Scientist: The target is an N-acetyltransferase from Fluviispira, possibly just one domain of it: MFEQFENCILNGHLVTLRPLVLKDEEALIGCFSIDYFKYFPIHYVSSKEVVSNAIERKLKNISMPFLIIENKSSKAIGMTSFANVRLHDKSLEIGSTFIENHYQKLGYNVECKLLLLQYLFENLSMNRIEFKADKLNTKSNLAMEKLGFVKEGVFRNHMIMPDGRLRDSVYYSVIKEEWPQTKRIIIDRFNKKLSQYHN

The starting binder is a nanobody: EVQLVESGGGLVQAGGSLRLSCAASGFTVSSYNMYWYRQAPGKEREWVAAIYKGGDTYYADSVKGRFTISRDNSKNTVYLQMNSLKPEDTAVYYCNVRDVDDSGGYKYYWGQGTQVTVSS

The two are predicted to dock like this:
């Protein structure tokens, strides 16, 4: 199912994205924190668990994981994934994203989204890309709105979280017709981050 | 049917020790990652310790050096040895496993919990 993504290497200014492999558990030790997964439906306790679970989910055709690498240092700084892949409908979800605290709010996540969405819409001619966030994750919800993603609704009592809480999930999307406008919003935001933090 | 039954909780003085047990049925403990969580009154459930199917163990910072997770595969049981107990360790302790169901997803299985109370 995910064979078309095995050679997907996306080179940006700040980051490079490539398929995750089992050996990456060692690369992620230095950037791992339990706190990154507070709003995840799995509360990972080690980088080994993050990677082994991501590889198991790939083998079960549930999600396709990518490593996020900082270009300047060549360090692994996080992970992201494709999930809910509907090849016939040309639709998928981008999710299971974390980036090490040091790299947050500095444009790295913005470029990750740019690279992924550009690939999906421009190279693969996808129709729809969706995202979801825990309603309580206000920072993630605000970030998606600032990138120009369209809020589609709230799935009430969507998931049982590891601590027993019933999670409401907010769903966002970008569709093929919107991509040129959304791309401009993302590029403008990325350029502001570059000028502010990477001169 | 997946079942987890915790036992071994109780009242103990600060500085004391307790050993919790988690008897599992419906799956083989050595084939899955096994976890201990705890929940103090008015707080969110928090992770305490894990033993992975390959035998590696992991601990929350608040319990490192004081707690030890282990398993006995012949009894299909996971243990949490708790030493140097503090009043802050007072909580209901839960055993946990996930992904034992091939019908596939994030499904957490919890025991009913065992109360640990540490008096000052």
């Amino acid at each position: 199912m995910f064979e078309q993504f095995e050679n997907c290497i996306l080179n940006g200014h700040l980051v490079t994205l490539r398929p995750l492999v089992l050996k990456d558990e060692e690369a992620l030790i230095g950037c791992f924190s339990i706190d990154y997964f507070k709003y995840f439906p799995i509360h990972y306790v080690s980088s080994k668990e993050v990677v082994s679970n991501a590889i198991e989910r790939k083998l079960k055709n549930i999600s396709m994981p990518f490593l996020i690498i900082e270009n300047k240092s060549s360090k692994a700084i996080g992970m992201t994934s494709f999930a809910n892949v509907r090849l016939h409908d040309k639709s998928l979800e981008i999710g299971s994203t974390f980036i090490e605290n040091h790299y947050q709010k500095l444009g790295y996540n913005v470029e990750c989204k740019l690279l992924l969405l550009q690939y999906l819409f421009e190279n693969l001619s996808m129709n729809r890309i969706e995202f979801k966030a825990d309603k309580l994750n206000t920072k993630s919800n605000l970030a998606m709105e600032k990138l120009g993603f369209v809020k589609e609704g709230v799935f009430r009592n969507h998931m049982i979280m590891p601590d027993g809480r019933l999670r409401d999930s907010v769903y966002y999307s970008v569709i093929k017709e919107e991509w040129p406008q959304t791309k401009r919003i993302i590029i403008d935001r990325f350029n502001k981050k570059l000028s502010q933090y990477h001169n | 049917e997946v079942q987890l039954v915790e036992s071994g909780g109780g009242l103990v003085q600060a500085g004391g020790s307790l050993r919790l047990s988690c008897a599992a049925s419906g799956f083989t403990v050595s084939s899955y990652n096994m976890y201990w969580y705890r929940q103090a009154p008015g707080k969110e459930r928090e992770w305490v310790a894990a033993i992975y199917k390959g035998g590696d163990t992991y601990y929350a910072d608040s319990v490192k050096g004081r707690f030890t997770i282990s398993r006995d595969n012949s009894k299909n049981t996971v243990y949490l040895q708790m030493n140097s107990l503090k009043p802050e360790d007072t909580a209901v302790y839960y055993c946990n496993v996930r992904d034992v169901d091939d019908s596939g997803g994030y499904k957490y299985y919890w025991g009913q919990g065992t109360q640990v109370t540490v008096s000052s």

Where does it sit?

Colleague: On a patch of the target that includes loop residues Pro41, Ile42, His43, Val45, Ser46 and Pro162, and helix residues Ile34, Lys48, Glu49, Glu56 and Arg57. Numbering runs sequentially along each chain, without an antibody scheme. Every structure and binding effect here is computed rather than measured.

Scientist: The binder's Asp56, in CDR2, forms a salt bridge with target Lys48. Does D56L reduce binding?

Colleague: No, predicted binding holds. Leucine rests against Lys48, while the binder's Tyr108 gains contact with target Ile42 and its Trp110 hydrogen-bonds to the backbone of target Pro162. Nonpolar contact may offset the lost charge pair. With no clear gain, the starting design remains the running best.

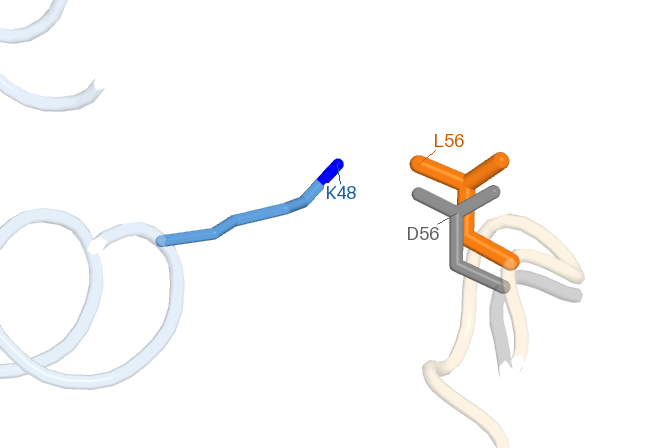
D56L beside target Lys48, with the old side chain gray, the new one orange and target residues blue. Dashes in these pictures mark polar contacts in a single prediction; the text goes by what most predictions agree on, which may be fewer bonds.

Scientist: The binder's Tyr52, also in CDR2, lies against target Val45, Lys48 and Glu49, and hydrogen-bonds to Ser46 and Glu49. Is the Y52R variant likely to gain or lose affinity?

Colleague: Likely to lose it. The variant has no reliable predicted placement, so its contacts are unknown. Arginine could in principle pair with Glu49, but it probably fits this surface less well than the ring.

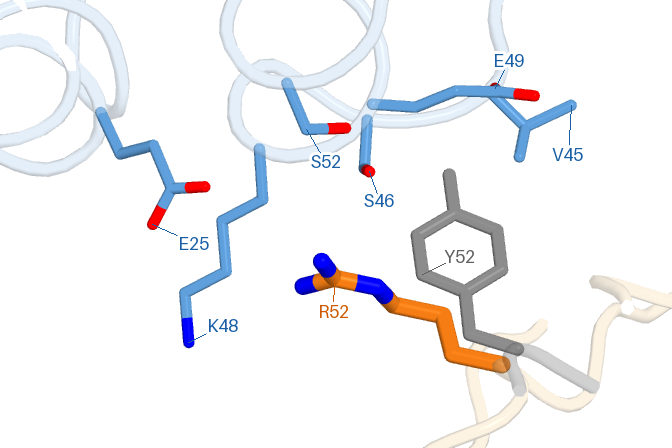
Y52R with nearby target residues, including Val45, Ser46, Lys48 and Glu49.

Scientist: In CDR3, the binder's Tyr108 touches target Pro162 and hydrogen-bonds to the backbone of His43. Can you tell me how binding shifts, if at all, with Y108R?

Colleague: It shifts downward in the prediction, and the docking is uncertain. Aromatic rings sit well against proline, and a flexible, charged chain may be a poor substitute.

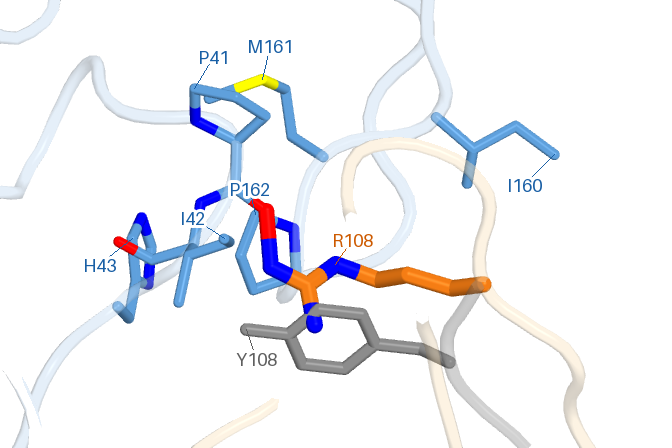
Y108R with nearby target residues, including Pro41, Ile42, His43 and Pro162.

Scientist: Back to the binder's Tyr52, over target Val45 and Glu49. Is binding worse or better with Y52K?

Colleague: Predicted to be worse, with no dependable binding geometry. As with arginine, a positive charge near Glu49 apparently cannot make up for the ring, and target Lys48 might repel it.

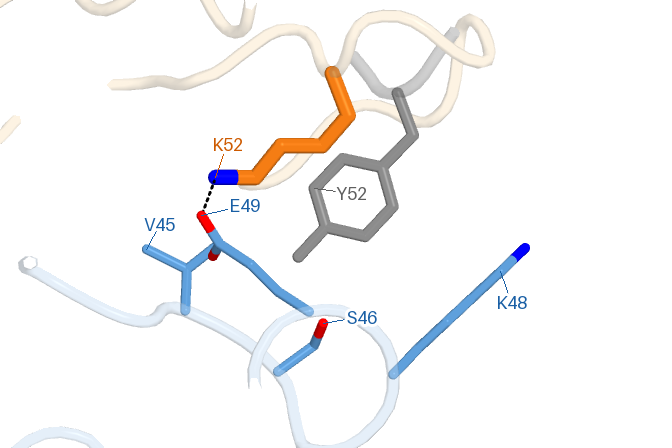
Y52K among target Val45, Ser46, Lys48 and Glu49.

Scientist: Does D56N, at the binder's salt bridge to target Lys48, reduce binding?

Colleague: Yes, it is predicted to, and the binder's placement becomes doubtful. Asparagine keeps aspartate's shape without its charge. Since leucine is tolerated, charge cannot be the whole story; perhaps asparagine gives up the salt bridge and offers little nonpolar contact in return.

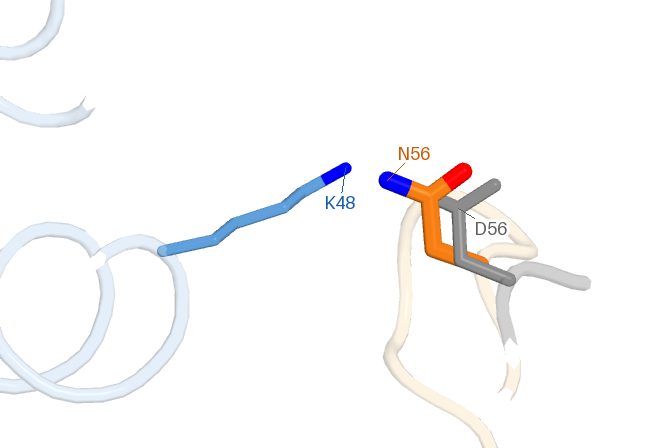
D56N next to target Lys48.

Scientist: Assess whether Y108S, replacing the binder ring that meets target His43 and Pro162, is likely to gain or lose affinity.

Colleague: Likely to lose it, and no convincing complex emerges. Serine keeps a hydroxyl but is probably too short to reach the His43 backbone or cover Pro162.

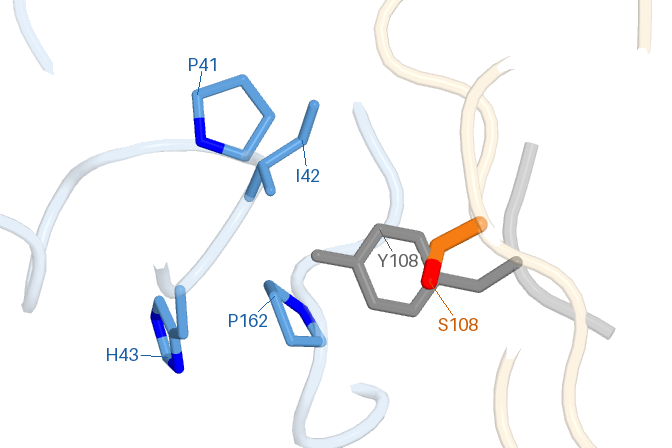
Y108S near target Pro41, Ile42, His43 and Pro162.

Scientist: The binder's Tyr35, in CDR1, presses against target Glu49 and hydrogen-bonds to it. How does binding shift with Y35V?

Colleague: Downward, by the prediction, with the orientation unresolved. Valine is short and its side chain cannot donate a hydrogen bond, so it may leave the Glu49 carboxylate short of a partner.

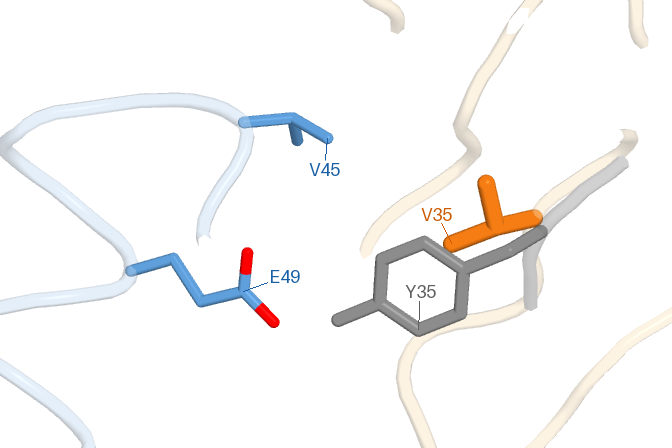
Y35V near target Val45 and Glu49.

Scientist: Is binding worse or better with Y108E, at the binder's contact with target His43 and Pro162?

Colleague: Worse, as computed, and the arrangement is unreliable. Neither charge suits this spot so far, which suggests that losing the ring matters more than the sign of its replacement.

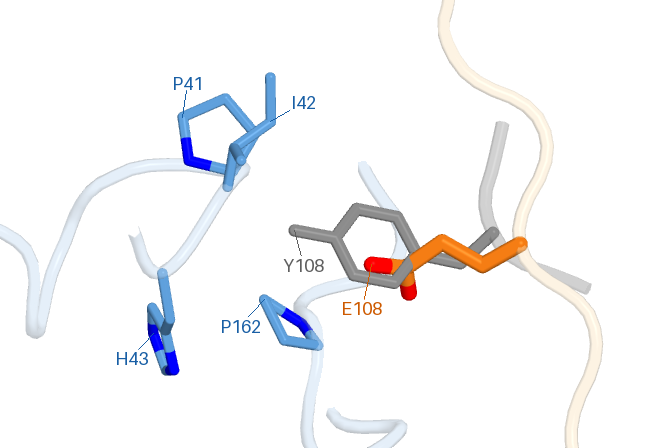
Y108E near target Pro41, Ile42, His43 and Pro162.

Scientist: Does D56Y, putting a ring in place of the binder's charged partner for target Lys48, reduce binding?

Colleague: Yes, predicted binding drops, and there is no trustworthy structure to inspect. Tyrosine can lie along a lysine, but it may be too bulky where leucine fits. That is only a guess.

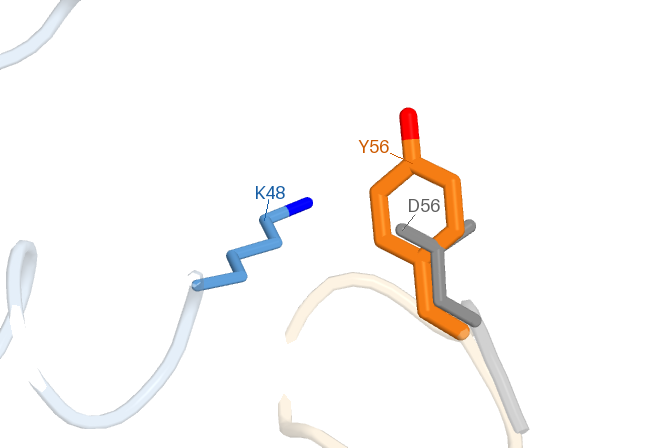
D56Y next to target Lys48.

Scientist: The binder's Asn33, in CDR1, only grazes target Glu49. Is N33I likely to gain or lose affinity?

Colleague: Likely to lose it, with no settled position on the target. So faint a contact doesn't explain the loss. Asparagine may help shape the binder's loop or suit the polar surroundings.

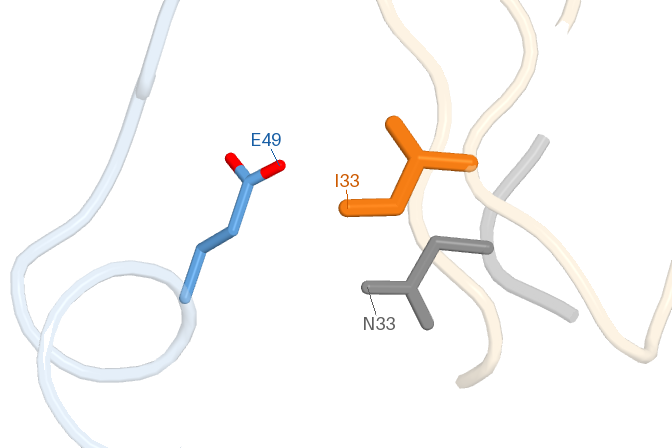
N33I near target Glu49.

Scientist: Could you tell me how binding shifts with Y108N, where the binder's tyrosine meets target Pro162 and the His43 backbone?

Colleague: It is predicted to fall, and the docking is again unclear. An amide can hydrogen-bond, but it presumably lacks the reach and broad face of tyrosine.

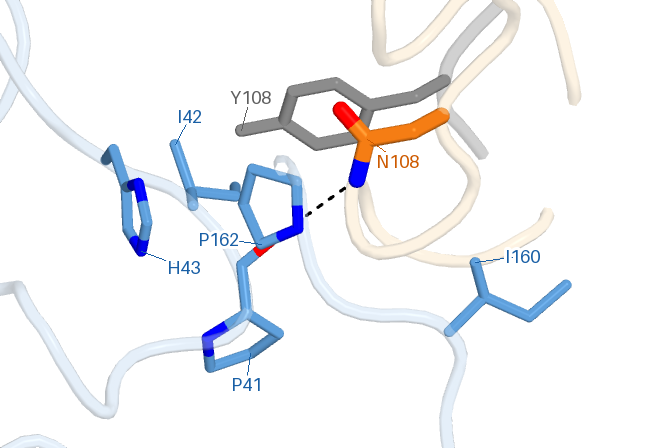
Y108N with nearby target residues, including Pro41, Ile42, His43 and Pro162.

Scientist: Is binding worse or better with N33D, at the binder's glancing contact with target Glu49?

Colleague: Predicted to be worse, without a credible bound structure. Aspartate may repel Glu49. Uncharged isoleucine also loses, though, so the neutral amide itself may be what suits this position.

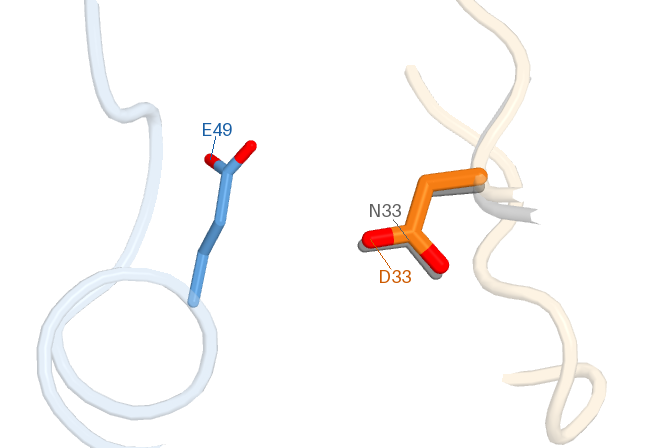
N33D near target Glu49.

Scientist: The binder's Tyr106, in CDR3, nestles against target Pro41, Ile42 and Arg57, and hydrogen-bonds to Arg57. Does Y106I reduce binding?

Colleague: Yes, in the prediction, which leaves the placement in doubt. Isoleucine stays hydrophobic but has neither a flat ring nor a hydroxyl, and this mixed surface may favor both.

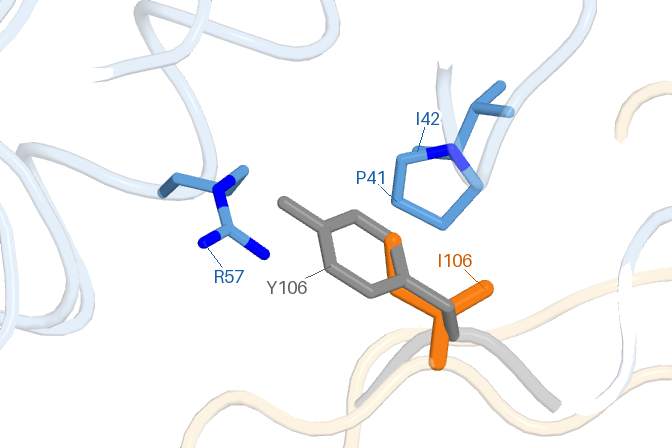
Y106I among target Pro41, Ile42 and Arg57.

Scientist: Assess Y108D, in place of the binder's tyrosine against target His43 and Pro162. Is affinity likely to rise or fall?

Colleague: Likely to fall, with no firm picture of the complex. A short, charged side chain probably covers little of the proline and is costly to bury. The running best is still the starting design.

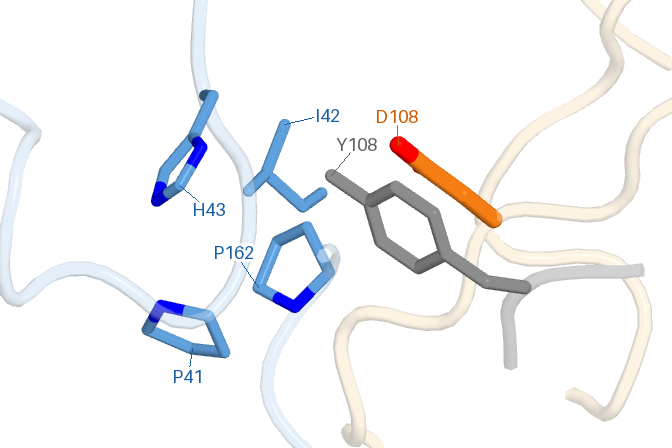
Y108D near target Pro41, Ile42, His43 and Pro162.

Scientist: How does binding shift with Y52W, enlarging the binder's ring against target Val45, Lys48 and Glu49?

Colleague: Predicted binding shifts downward, and the fit is uncertain. Being aromatic seems insufficient, and the double ring may be too large for the space.

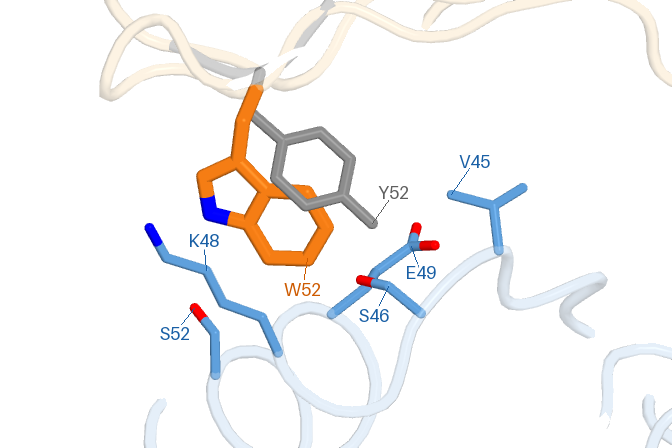
Y52W with nearby target residues, including Val45, Ser46, Lys48 and Glu49.

Scientist: Is binding worse or better with Y35K, replacing the binder tyrosine that touches and hydrogen-bonds to target Glu49?

Colleague: Predicted to be far better, and this variant becomes the running best. The binder's Lys35 forms a salt bridge with Glu49, lies along target Val45 and hydrogen-bonds to the backbone of target His43. Unlike valine, lysine has both length and a charged tip, which probably lets it serve all these partners.

The binder's Arg98 also gives up its own salt bridge with Glu49 and hydrogen-bonds to target Asn53. New hydrogen bonds link the binder's Asp102 backbone to target Lys60, and its Tyr108 to the backbone of target Pro41. Some of the gain may come from this rearrangement.

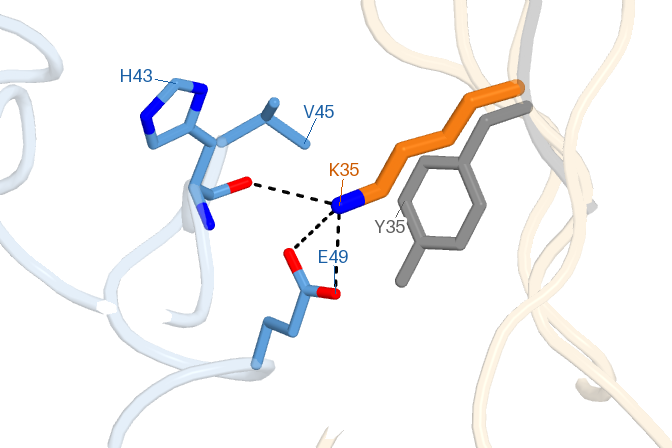
Y35K among target His43, Val45 and Glu49.

Scientist: With Lys35 carried forward, the binder's Tyr52 touches target Val45 and Glu49, and hydrogen-bonds to Ser46 and Glu49. Does Y52V reduce binding?

Colleague: Yes, predicted binding falls below the running best. Valine makes no consistent contact with the target. The binder's Asn33 now hydrogen-bonds to Glu49 and its Ala50 touches Val45, but these apparently don't compensate. Valine is probably too small to fill the ring's place.

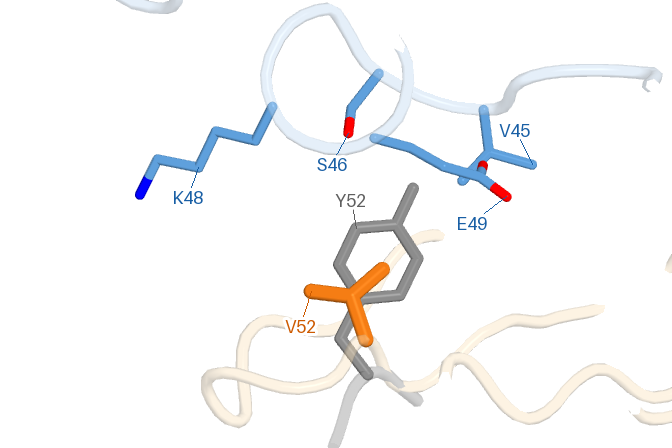
Y52V among target Val45, Ser46, Lys48 and Glu49.

Scientist: Take that same binder tyrosine, with its ring on target Val45 and Glu49 and its hydrogen bonds to Ser46 and Glu49. Is Y52F, alongside Lys35, likely to gain or lose affinity?

Colleague: Likely to gain a great deal, making this the running best. Phenylalanine keeps the contacts with Val45 and Glu49 without those hydrogen bonds, and the binder's Tyr108 loses its bond to the target Pro41 backbone. The contacts alone don't explain the gain. Perhaps a single ring is the right shape, and with Lys35 pairing with Glu49, the hydroxyl costs more to bury than it returns.

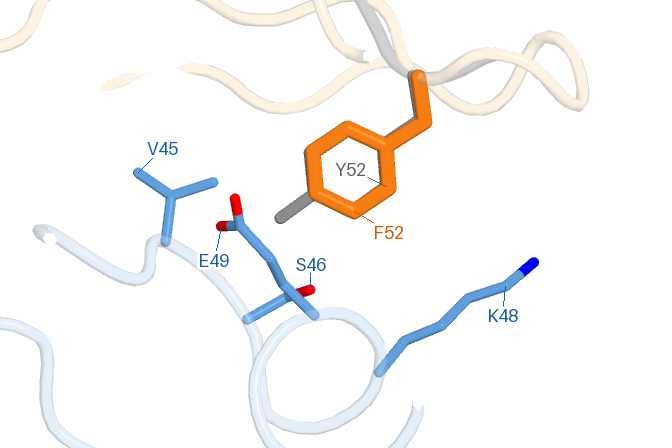
Y52F among target Val45, Ser46, Lys48 and Glu49.

Scientist: Which design is best overall?

Colleague: The one carrying Y35K and Y52F, predicted to bind far better than the start, with a confidently modelled interface: EVQLVESGGGLVQAGGSLRLSCAASGFTVSSYNMKWYRQAPGKEREWVAAIFKGGDTYYADSVKGRFTISRDNSKNTVYLQMNSLKPEDTAVYYCNVRDVDDSGGYKYYWGQGTQVTVSS

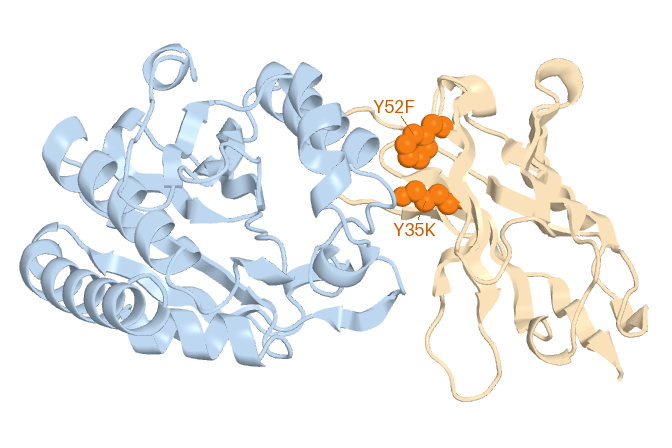
The whole final complex, with the target pale blue, the binder pale orange and the swapped side chains, Lys35 and Phe52, as orange spheres.

Scientist: So what does this target want from a binder?

Colleague: Around target Val45 and Glu49, the predictions favor a long, positive lysine at binder position 35 and a phenylalanine ring at 52, though that ring is assessed only together with the lysine. They also favor keeping the binder's Tyr106 against target Pro41, Ile42 and Arg57, and its Tyr108 against Ile42, Pro162 and the His43 backbone. Facing target Lys48, binder position 56 takes aspartate or, in the starting design, leucine. The binder's Trp47, Lys53, Tyr58, Arg98 and Trp110 also contact the target, but no swap probes their importance.

The predictions argue against valine at binder position 35; valine, tryptophan or a positive charge at 52; isoleucine at 106; and small polar or charged side chains at 108. They also disfavor asparagine or tyrosine at 56, and trading the binder's Asn33 for isoleucine or aspartate, however slight its contact looks.